Biochemist: A tyrosine between two cysteines stands out at this site on the target, a glutaredoxin domain-containing protein from a Vulcanimicrobiota bacterium.

The target sequence, possibly a single domain, is MEETTIYTKPGCPYCAAAMDDFRTRKVAFRQVDVQHDLTAREEMRRLSGGLRVPTIVHPDGKVDVGFDGF

The starting nanobody is EVQLVESGGGLVQPGGSLRLSCVGSGRTLSDMLLGWYRQAPGQEPEFLARISIRGRTNYADSVKGRFTISRDLAKSTVYLQMDYLKPEDTAVYYCNAYARGFSAPAWGQGTQVTVSS

Folding the sequences together gives this model.
Amino acid sequence: MEETTIYTKPGCPYCAAAMDDFRTRKVAFRQVDVQHDLTAREEMRRLSGGLRVPTIVHPDGKVDVGFDGF
Amino acid sequence: EVQLVESGGGLVQPGGSLRLSCVGSGRTLSDMLLGWYRQAPGQEPEFLARISIRGRTNYADSVKGRFTISRDLAKSTVYLQMDYLKPEDTAVYYCNAYARGFSAPAWGQGTQVTVSS
């Protein structure tokens, strides 16, 4: 089963809140730093249409930009 | 860094209302992601409501329509208005804040809300 991927930047409060929410709900996830990984940053832009973090890609391929719809 | 203190809890009858306050000190709340949570004995903490840095709100399904989060940044305060309270809302209520540059949120010490006849 594919896991949730969250694209983040260091020091982002929305990113921290999203990851804490995943941990509380016991959702397996992989964090990808887009500040220091330009390939990942471009992939996030392709998936989300922008550079906003967090960008969350669910196992079913749904993409959420922002945390809780921000 | 930031210290949070909740107040406004107490004993209320079913169907009643309470407004909780969470006052921040040490740092402005204007650039923080602010939230309310609750925990009953023997249970895991439950997310209730969050207000974004830009002022957008989000609610857990269990409280949507009954609870309202708001803030007064001039008073460094975040509020939780709780209406139509039920016995199952009995818990300790906590506020928290996420700040830029920190991976862990700040938490208040909690305020007890008891809903019973």
């Amino acid at each position: 089963m594919e896991e949730t991927t969250i694209y983040t930047k260091p020091g982002c409060p929305y990113c921290a809140a999203a990851m804490d929410d995943f941990r509380t709900r016991k959702v397996a996830f992989r964090q990808v730093d887009v500040q220091h990984d330009l390939t990942a940053r471009e992939e996030m832009r392709r998936l989300s249409g922008g550079l906003r973090v967090p960008t969350i890609v669910h196992p079913d391929g749904k993409v959420d930009v922002g945390f809780d719809g921000f | 860094e930031v210290q949070l203190v909740e107040s406004g809890g107490g004993l209320v009858q079913p169907g009643g209302s309470l407004r909780l306050s969470c006052v921040g000190s040490g740092r402005t709340l204007s650039d923080m992601l602010l939230g309310w949570y609750r925990q009953a004995p023997g249970q895991e903490p439950e997310f209730l409501a969050r207000i974004s840095i830009r002022g957008r709100t989000n609610y857990a399904d269990s409280v949507k329509g009954r609870f309202t989060i708001s803030r007064d940044l001039a008073k460094s305060t975040v509020y939780l208005q709780m209406d139509y309270l039920k016995p199952e809302d009995t818990a300790v209520y906590y506020c928290n804040a996420y700040a830029r540059g920190f991976s862990a949120p700040a938490w208040g010490q909690g305020t007890q809300v008891t809903v019973s006849s």

Numbering each chain sequentially, without an antibody scheme, how do they meet?

Structural biologist: That tyrosine, target Y14, lies against binder L33 in CDR1 and S52 and I53 in CDR2. CDR2 also meets the target's F67 to F70 loop, while CDR3 covers the helix from P13 to D20. All structures and binding effects here are computed, with none tested experimentally. Each variant builds on the best design so far, and only improvements carry forward.

Biochemist: Does L33I/R56G cost us any binding?

Structural biologist: Yes, predicted binding falls. Binder L33 originally rests on target P13 and Y14, while binder R56 lies on F70 and hydrogen-bonds to the G69 backbone. The variant has no reliable placement, so I cannot separate the two effects.

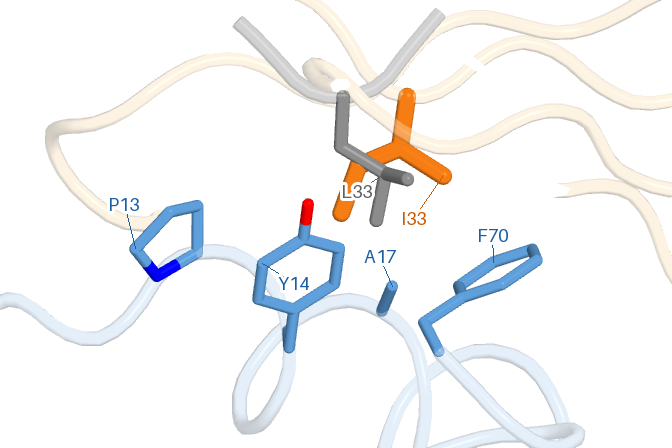
L33I, with the old side chain gray, the new one orange, and target P13, Y14, A17 and F70 blue. In every panel, a dashed line is a polar contact in that particular model; only those that persist from model to model count as bonds in the text.

Biochemist: Does R50M/R56P improve affinity?

Structural biologist: No, modeled affinity drops. Binder R50 contacts target F67 and forms a salt bridge with D68, which neutral methionine cannot do. Proline may also strain CDR2, though the new geometry is uncertain.

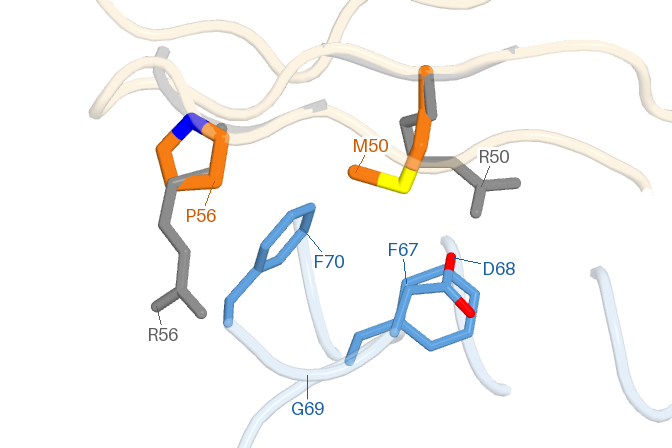
R50M/R56P overlaid on the earlier pose, beside target F67 to F70.

Biochemist: Does L33Y/S103D bind less or more avidly than the best design so far?

Structural biologist: Less avidly, by prediction, with no clear binding mode. Binder S103 only grazes target A16 and D20, whereas L33 sits against P13 and Y14, where a tyrosine may be too bulky.

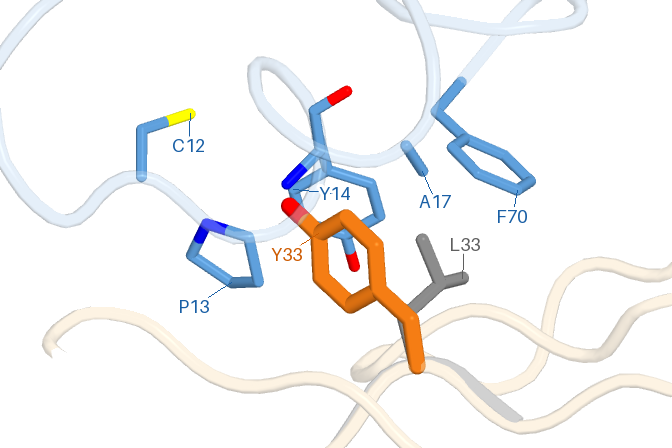
L33Y overlaid on the earlier pose, near target P13, Y14 and F70.

Biochemist: Is there a binding cost to S52N/Y98I?

Structural biologist: Yes, a loss is expected. Binder S52 nestles against target Y14 and F70. Binder Y98 spans P13, A16, A17 and D20, hydrogen-bonding to that aspartate. The new contacts are unresolved, but isoleucine offers neither the ring nor the hydroxyl.

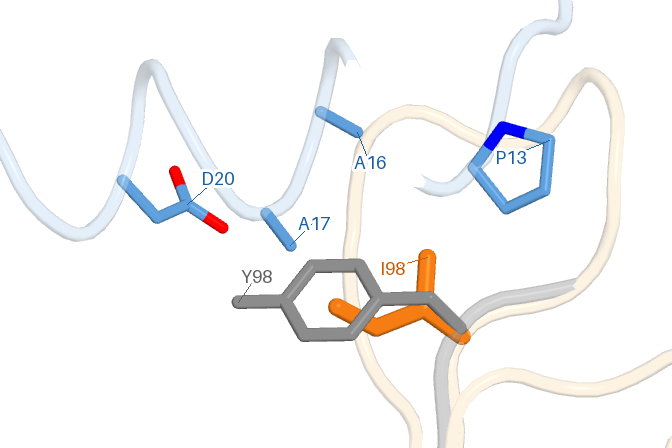
Y98I overlaid on the earlier pose, against target P13, A16, A17 and D20.

Biochemist: Is affinity better with I53L/S103D?

Structural biologist: Yes, predicted affinity improves, and both substitutions carry forward. Binder L53 preserves the packing and backbone hydrogen bond to target Y14. In CDR3, D103 trades serine's glancing contacts for a hydrogen bond to the target's G11 backbone. That may anchor the loop, although leucine could contribute too.

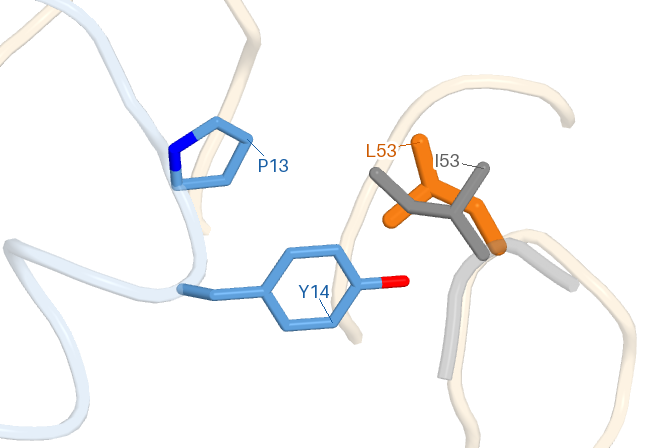
I53L beside target P13 and Y14.

Biochemist: Is S52G/R100I/G101L a less or more avid binder?

Structural biologist: Far less avid in the model, which cannot place it reliably. Beforehand, binder S52 contacts target Y14 and F70, R100 brushes G11 and P13, and G101 hydrogen-bonds to G11, backbone to backbone. A leucine might obstruct that close approach.

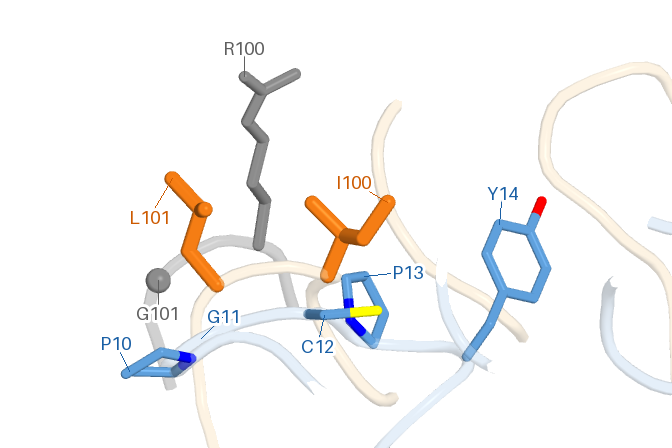
R100I/G101L overlaid on the earlier pose, along target P10 to Y14.

Biochemist: Do we lose binding with R50P/Y98N?

Structural biologist: Yes, the predicted loss is large, and no dependable pose emerges. Binder R50 now lies on target F67 and F70 while pairing with D68. Proline removes that charge, and asparagine is probably too short to replace Y98 along the helix.

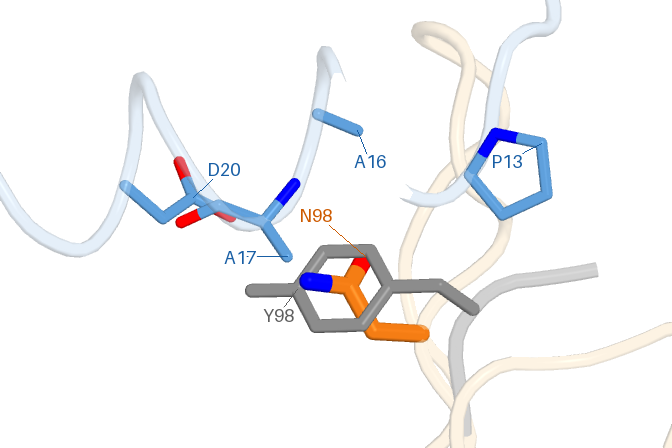
Y98N overlaid on the earlier pose, facing target P13, A16, A17 and D20.

Biochemist: Does R54S/R56S/F102R raise affinity?

Structural biologist: No, computed affinity is about steady, so these are left behind. Binder position 54 gains a faint contact with target Y14, 56 loses its packing on F70, and 102 still skims G11. The R56 packing therefore looks dispensable.

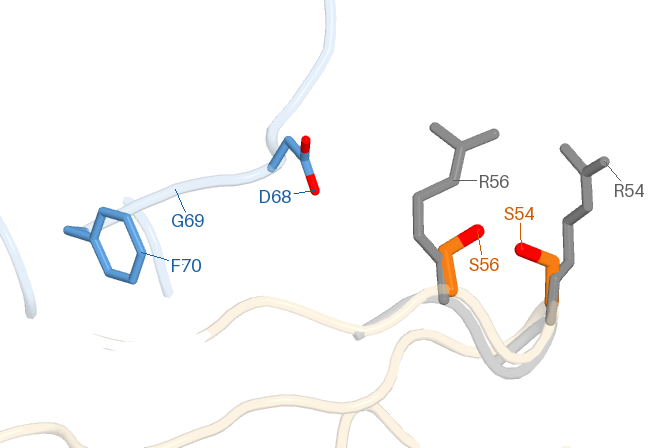
R54S/R56S with target D68, G69 and F70.

Biochemist: Does R50Y/A99V bind less or more tightly?

Structural biologist: Much less tightly, by prediction. Binder A99 scarcely reaches target G11 and P13, so I suspect the loss of R50 and its salt bridge to D68. Without a trustworthy pose, that remains an inference.

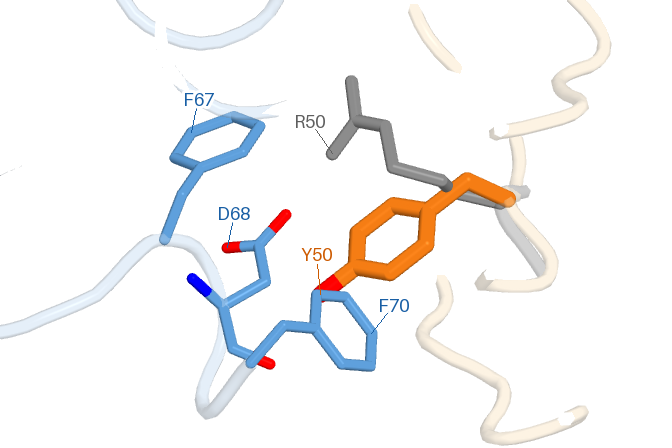
R50Y overlaid on the earlier pose, beside target F67, D68 and F70.

Biochemist: Does R56N/N58K cost anything?

Structural biologist: No, modeled binding roughly holds, and the best design so far stands. Binder N56 still contacts target F70, while K58 keeps asparagine's packing on D68 and adds a salt bridge. The contacts don't explain why that brings no net gain.

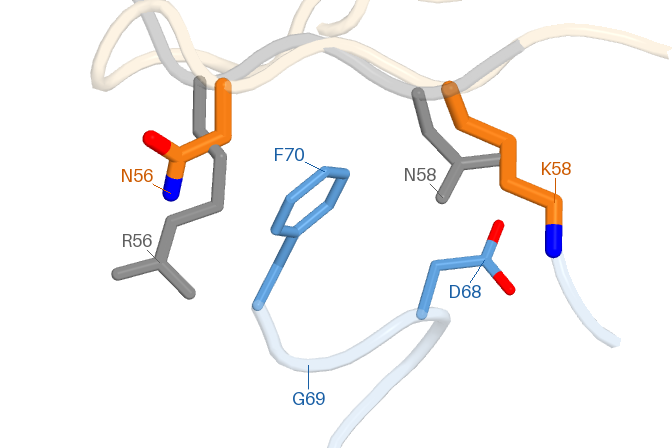
R56N/N58K near target D68, G69 and F70.

Biochemist: Does affinity improve with N58H/Y98H/A99Y?

Structural biologist: No, predicted affinity drops sharply, leaving the pose uncertain. Before the change, binder N58 contacts target D68, Y98 covers the helix, and A99 grazes G11 and P13. Histidine may not reach D20 as Y98 does, but the other substitutions could also matter.

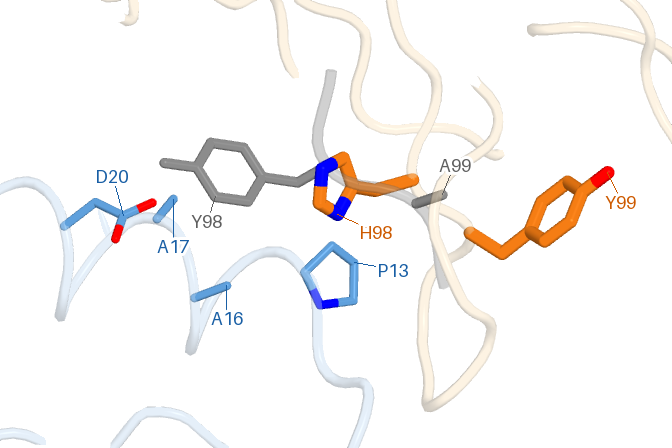
Y98H/A99Y with target P13, A16, A17 and D20.

Biochemist: Is binding less or more avid with S52Y/A99L?

Structural biologist: Less avid, the model suggests, without settling on a pose. Binder A99 is peripheral, whereas little S52 fits against target Y14 and F70, where another aromatic ring may not find room.

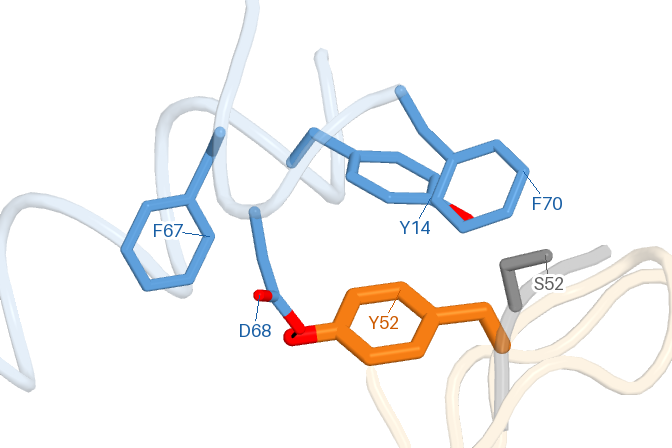
S52Y among target Y14, F67, D68 and F70.

Biochemist: Do we give up binding with M32S/N58R/A99K?

Structural biologist: No, predicted binding increases, and all three are kept. Binder R58 retains the packing on target D68 and adds a salt bridge, while binder L33 gains contact with F70. Position 32 still makes no steady contact, and 99 only brushes G11 and P13. The bridge may help, but the K58 variant has one without improving, so charge alone seems insufficient.

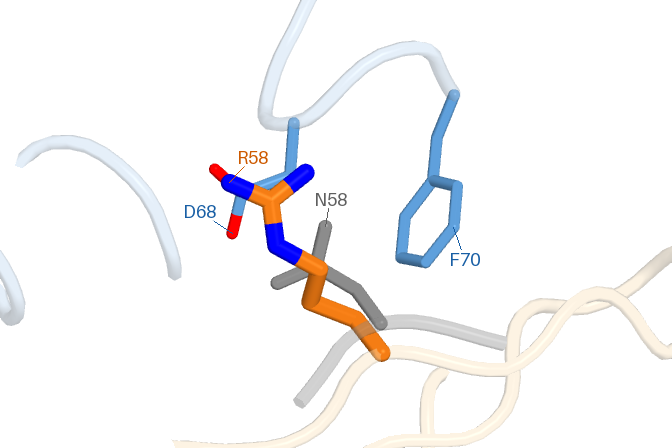
N58R beside target D68 and F70.

Biochemist: Does K99W/F102H/P105R increase affinity?

Structural biologist: No, computed affinity declines. Binder positions 99 and 102 stay marginal. Where P105 grazes target D20, R105 forms a salt bridge, but also approaches the like charge of target R23. Binder E44 gains contact with target K26, yet R56 leaves F70 and D103 loses its bond to G11. Repulsion and those losses plausibly outweigh the gains.

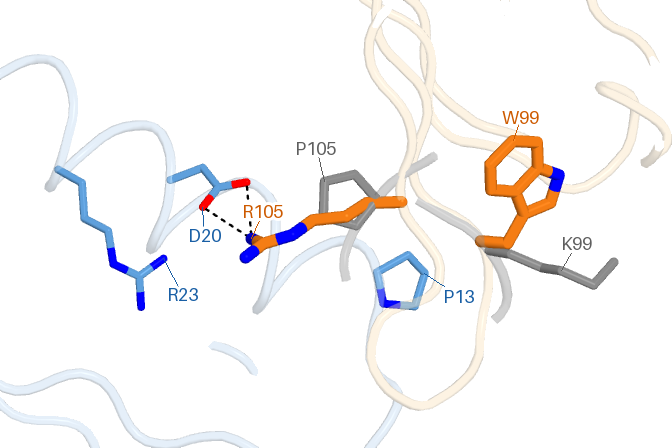
K99W/P105R with target P13, D20 and R23.

Biochemist: Does L33P/Y98D/F102V bind less or more avidly?

Structural biologist: Far less avidly, as modeled, with no credible placement. Binder F102 only skims target G11, but proline may disturb the L33 packing on P13, Y14 and F70. Replacing Y98 with aspartate would also put a negative charge near target D20.

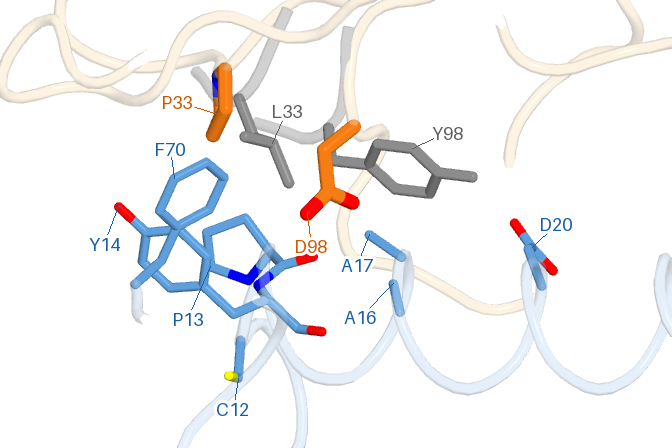
L33P/Y98D overlaid on the earlier pose, near target P13, Y14, D20 and F70.

Biochemist: Is there a penalty for L33S/G101V?

Structural biologist: Yes, a large predicted loss of binding. Serine gives up the hydrophobic bulk of binder L33, and valine may hinder the backbone bond from 101 to target G11. Either could matter, as the new arrangement is unclear.

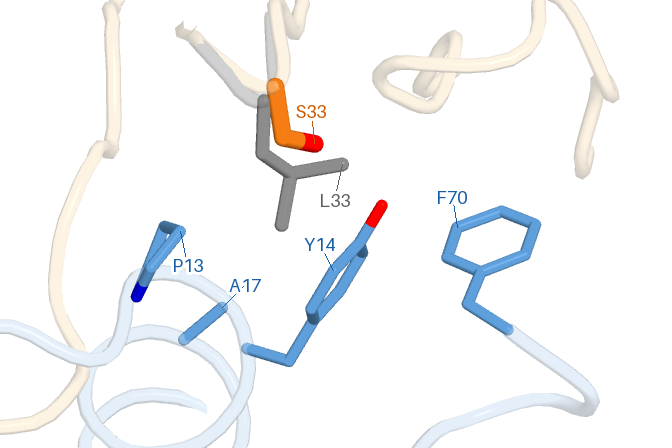
L33S overlaid on the earlier pose, facing target P13, Y14, A17 and F70.

Biochemist: Is affinity higher with L53R/F102G?

Structural biologist: No, it is expected to be far lower, and the pose is doubtful. Binder L53 packs against and hydrogen-bonds to target Y14, where a charged side chain may fit poorly. F102 hardly meets G11, but glycine could loosen CDR3.

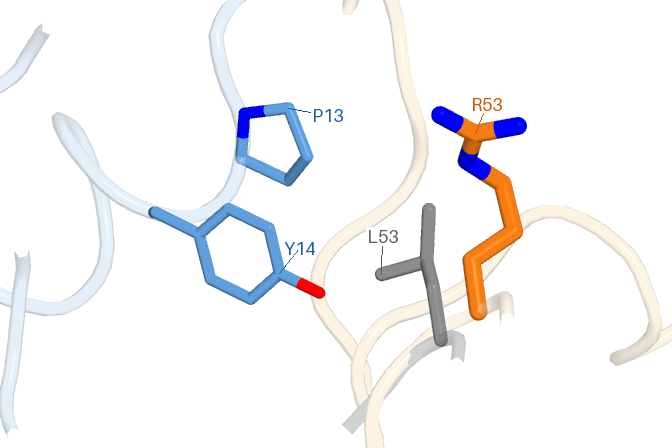
L53R beside target P13 and Y14.

Biochemist: Does Y98I/F102Y hold the target less or more tightly?

Structural biologist: Much less tightly, by prediction, with no convincing pose. Binder F102Y merely adds a hydroxyl at the edge near target G11, so the likelier cause is losing the Y98 helix packing and hydrogen bond to D20.

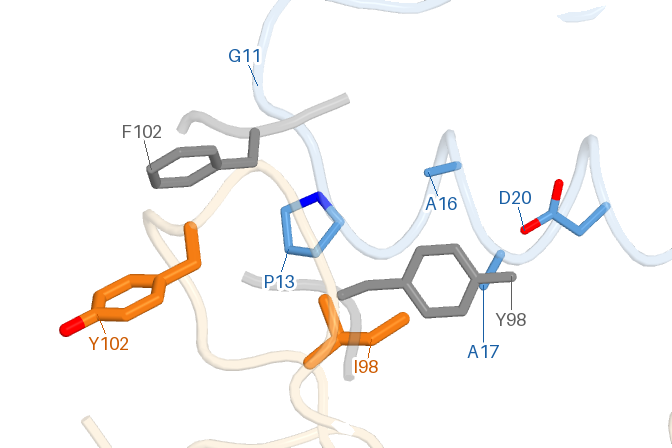
Y98I/F102Y with target G11, P13, A16, A17 and D20.

Biochemist: Does L29I/R56G cost us binding?

Structural biologist: No, predicted binding gains greatly, and both are kept. Binder position 29 has no steady target contact before or after. G56 largely gives up arginine's packing on target F70, while binder R58 gains F70 and L33 gains F67. Removing the side chain may let its neighbors settle, or I29 may reshape CDR1. In hindsight, L33I becomes the suspect in L33I/R56G, although the backgrounds differ.

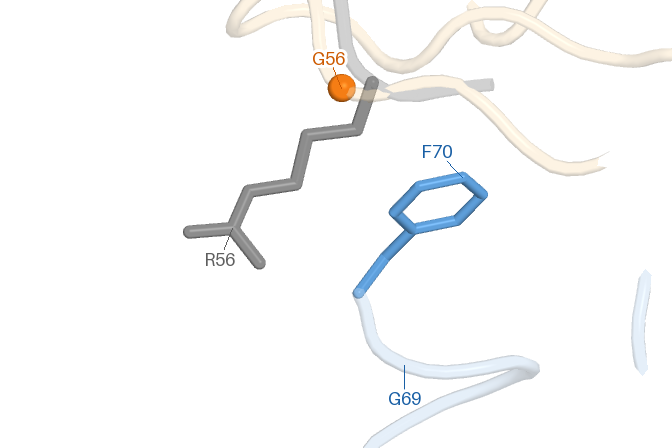
R56G beside target G69 and F70.

Biochemist: Which design is best overall?

Structural biologist: The one carrying L29I/M32S/I53L/R56G/N58R/A99K/S103D, which has a confidently modeled interface and is predicted to bind far better than the start.

Its sequence is EVQLVESGGGLVQPGGSLRLSCVGSGRTISDSLLGWYRQAPGQEPEFLARISLRGGTRYADSVKGRFTISRDLAKSTVYLQMDYLKPEDTAVYYCNAYKRGFDAPAWGQGTQVTVSS

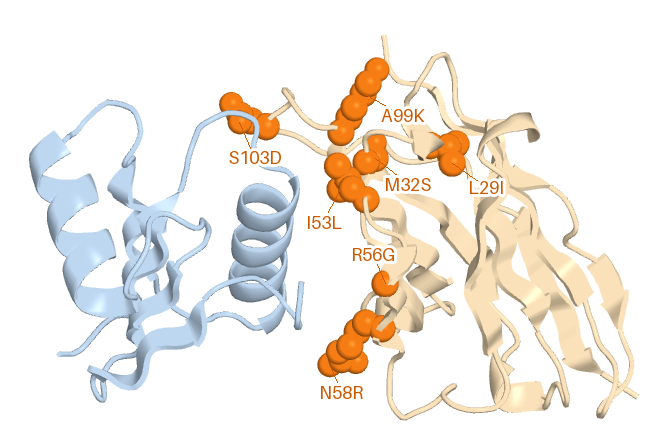
The final complex, with the target pale blue, the binder pale orange, and side chains that differ from the start as orange spheres.

Biochemist: What does this target want from a binder?

Structural biologist: The predictions favor hydrophobic cover with well-placed polar anchors, though grouped substitutions make each preference an inference. On the binder, that means leucines at 33 and 53 around target Y14, a small serine at 52, and tyrosine at 98 lying along the helix to reach D20. Arginines at 50 and 58 pair with target D68 and lie against its aromatic neighbors, while glycine at 101 and aspartate at 103 hold the target's G11 backbone. Position 56 can do without a side chain.

They disfavor replacing binder L33, R50 or Y98, adding bulk at 52 or 101, putting a charge at 53, or bringing a positive side chain near target R23.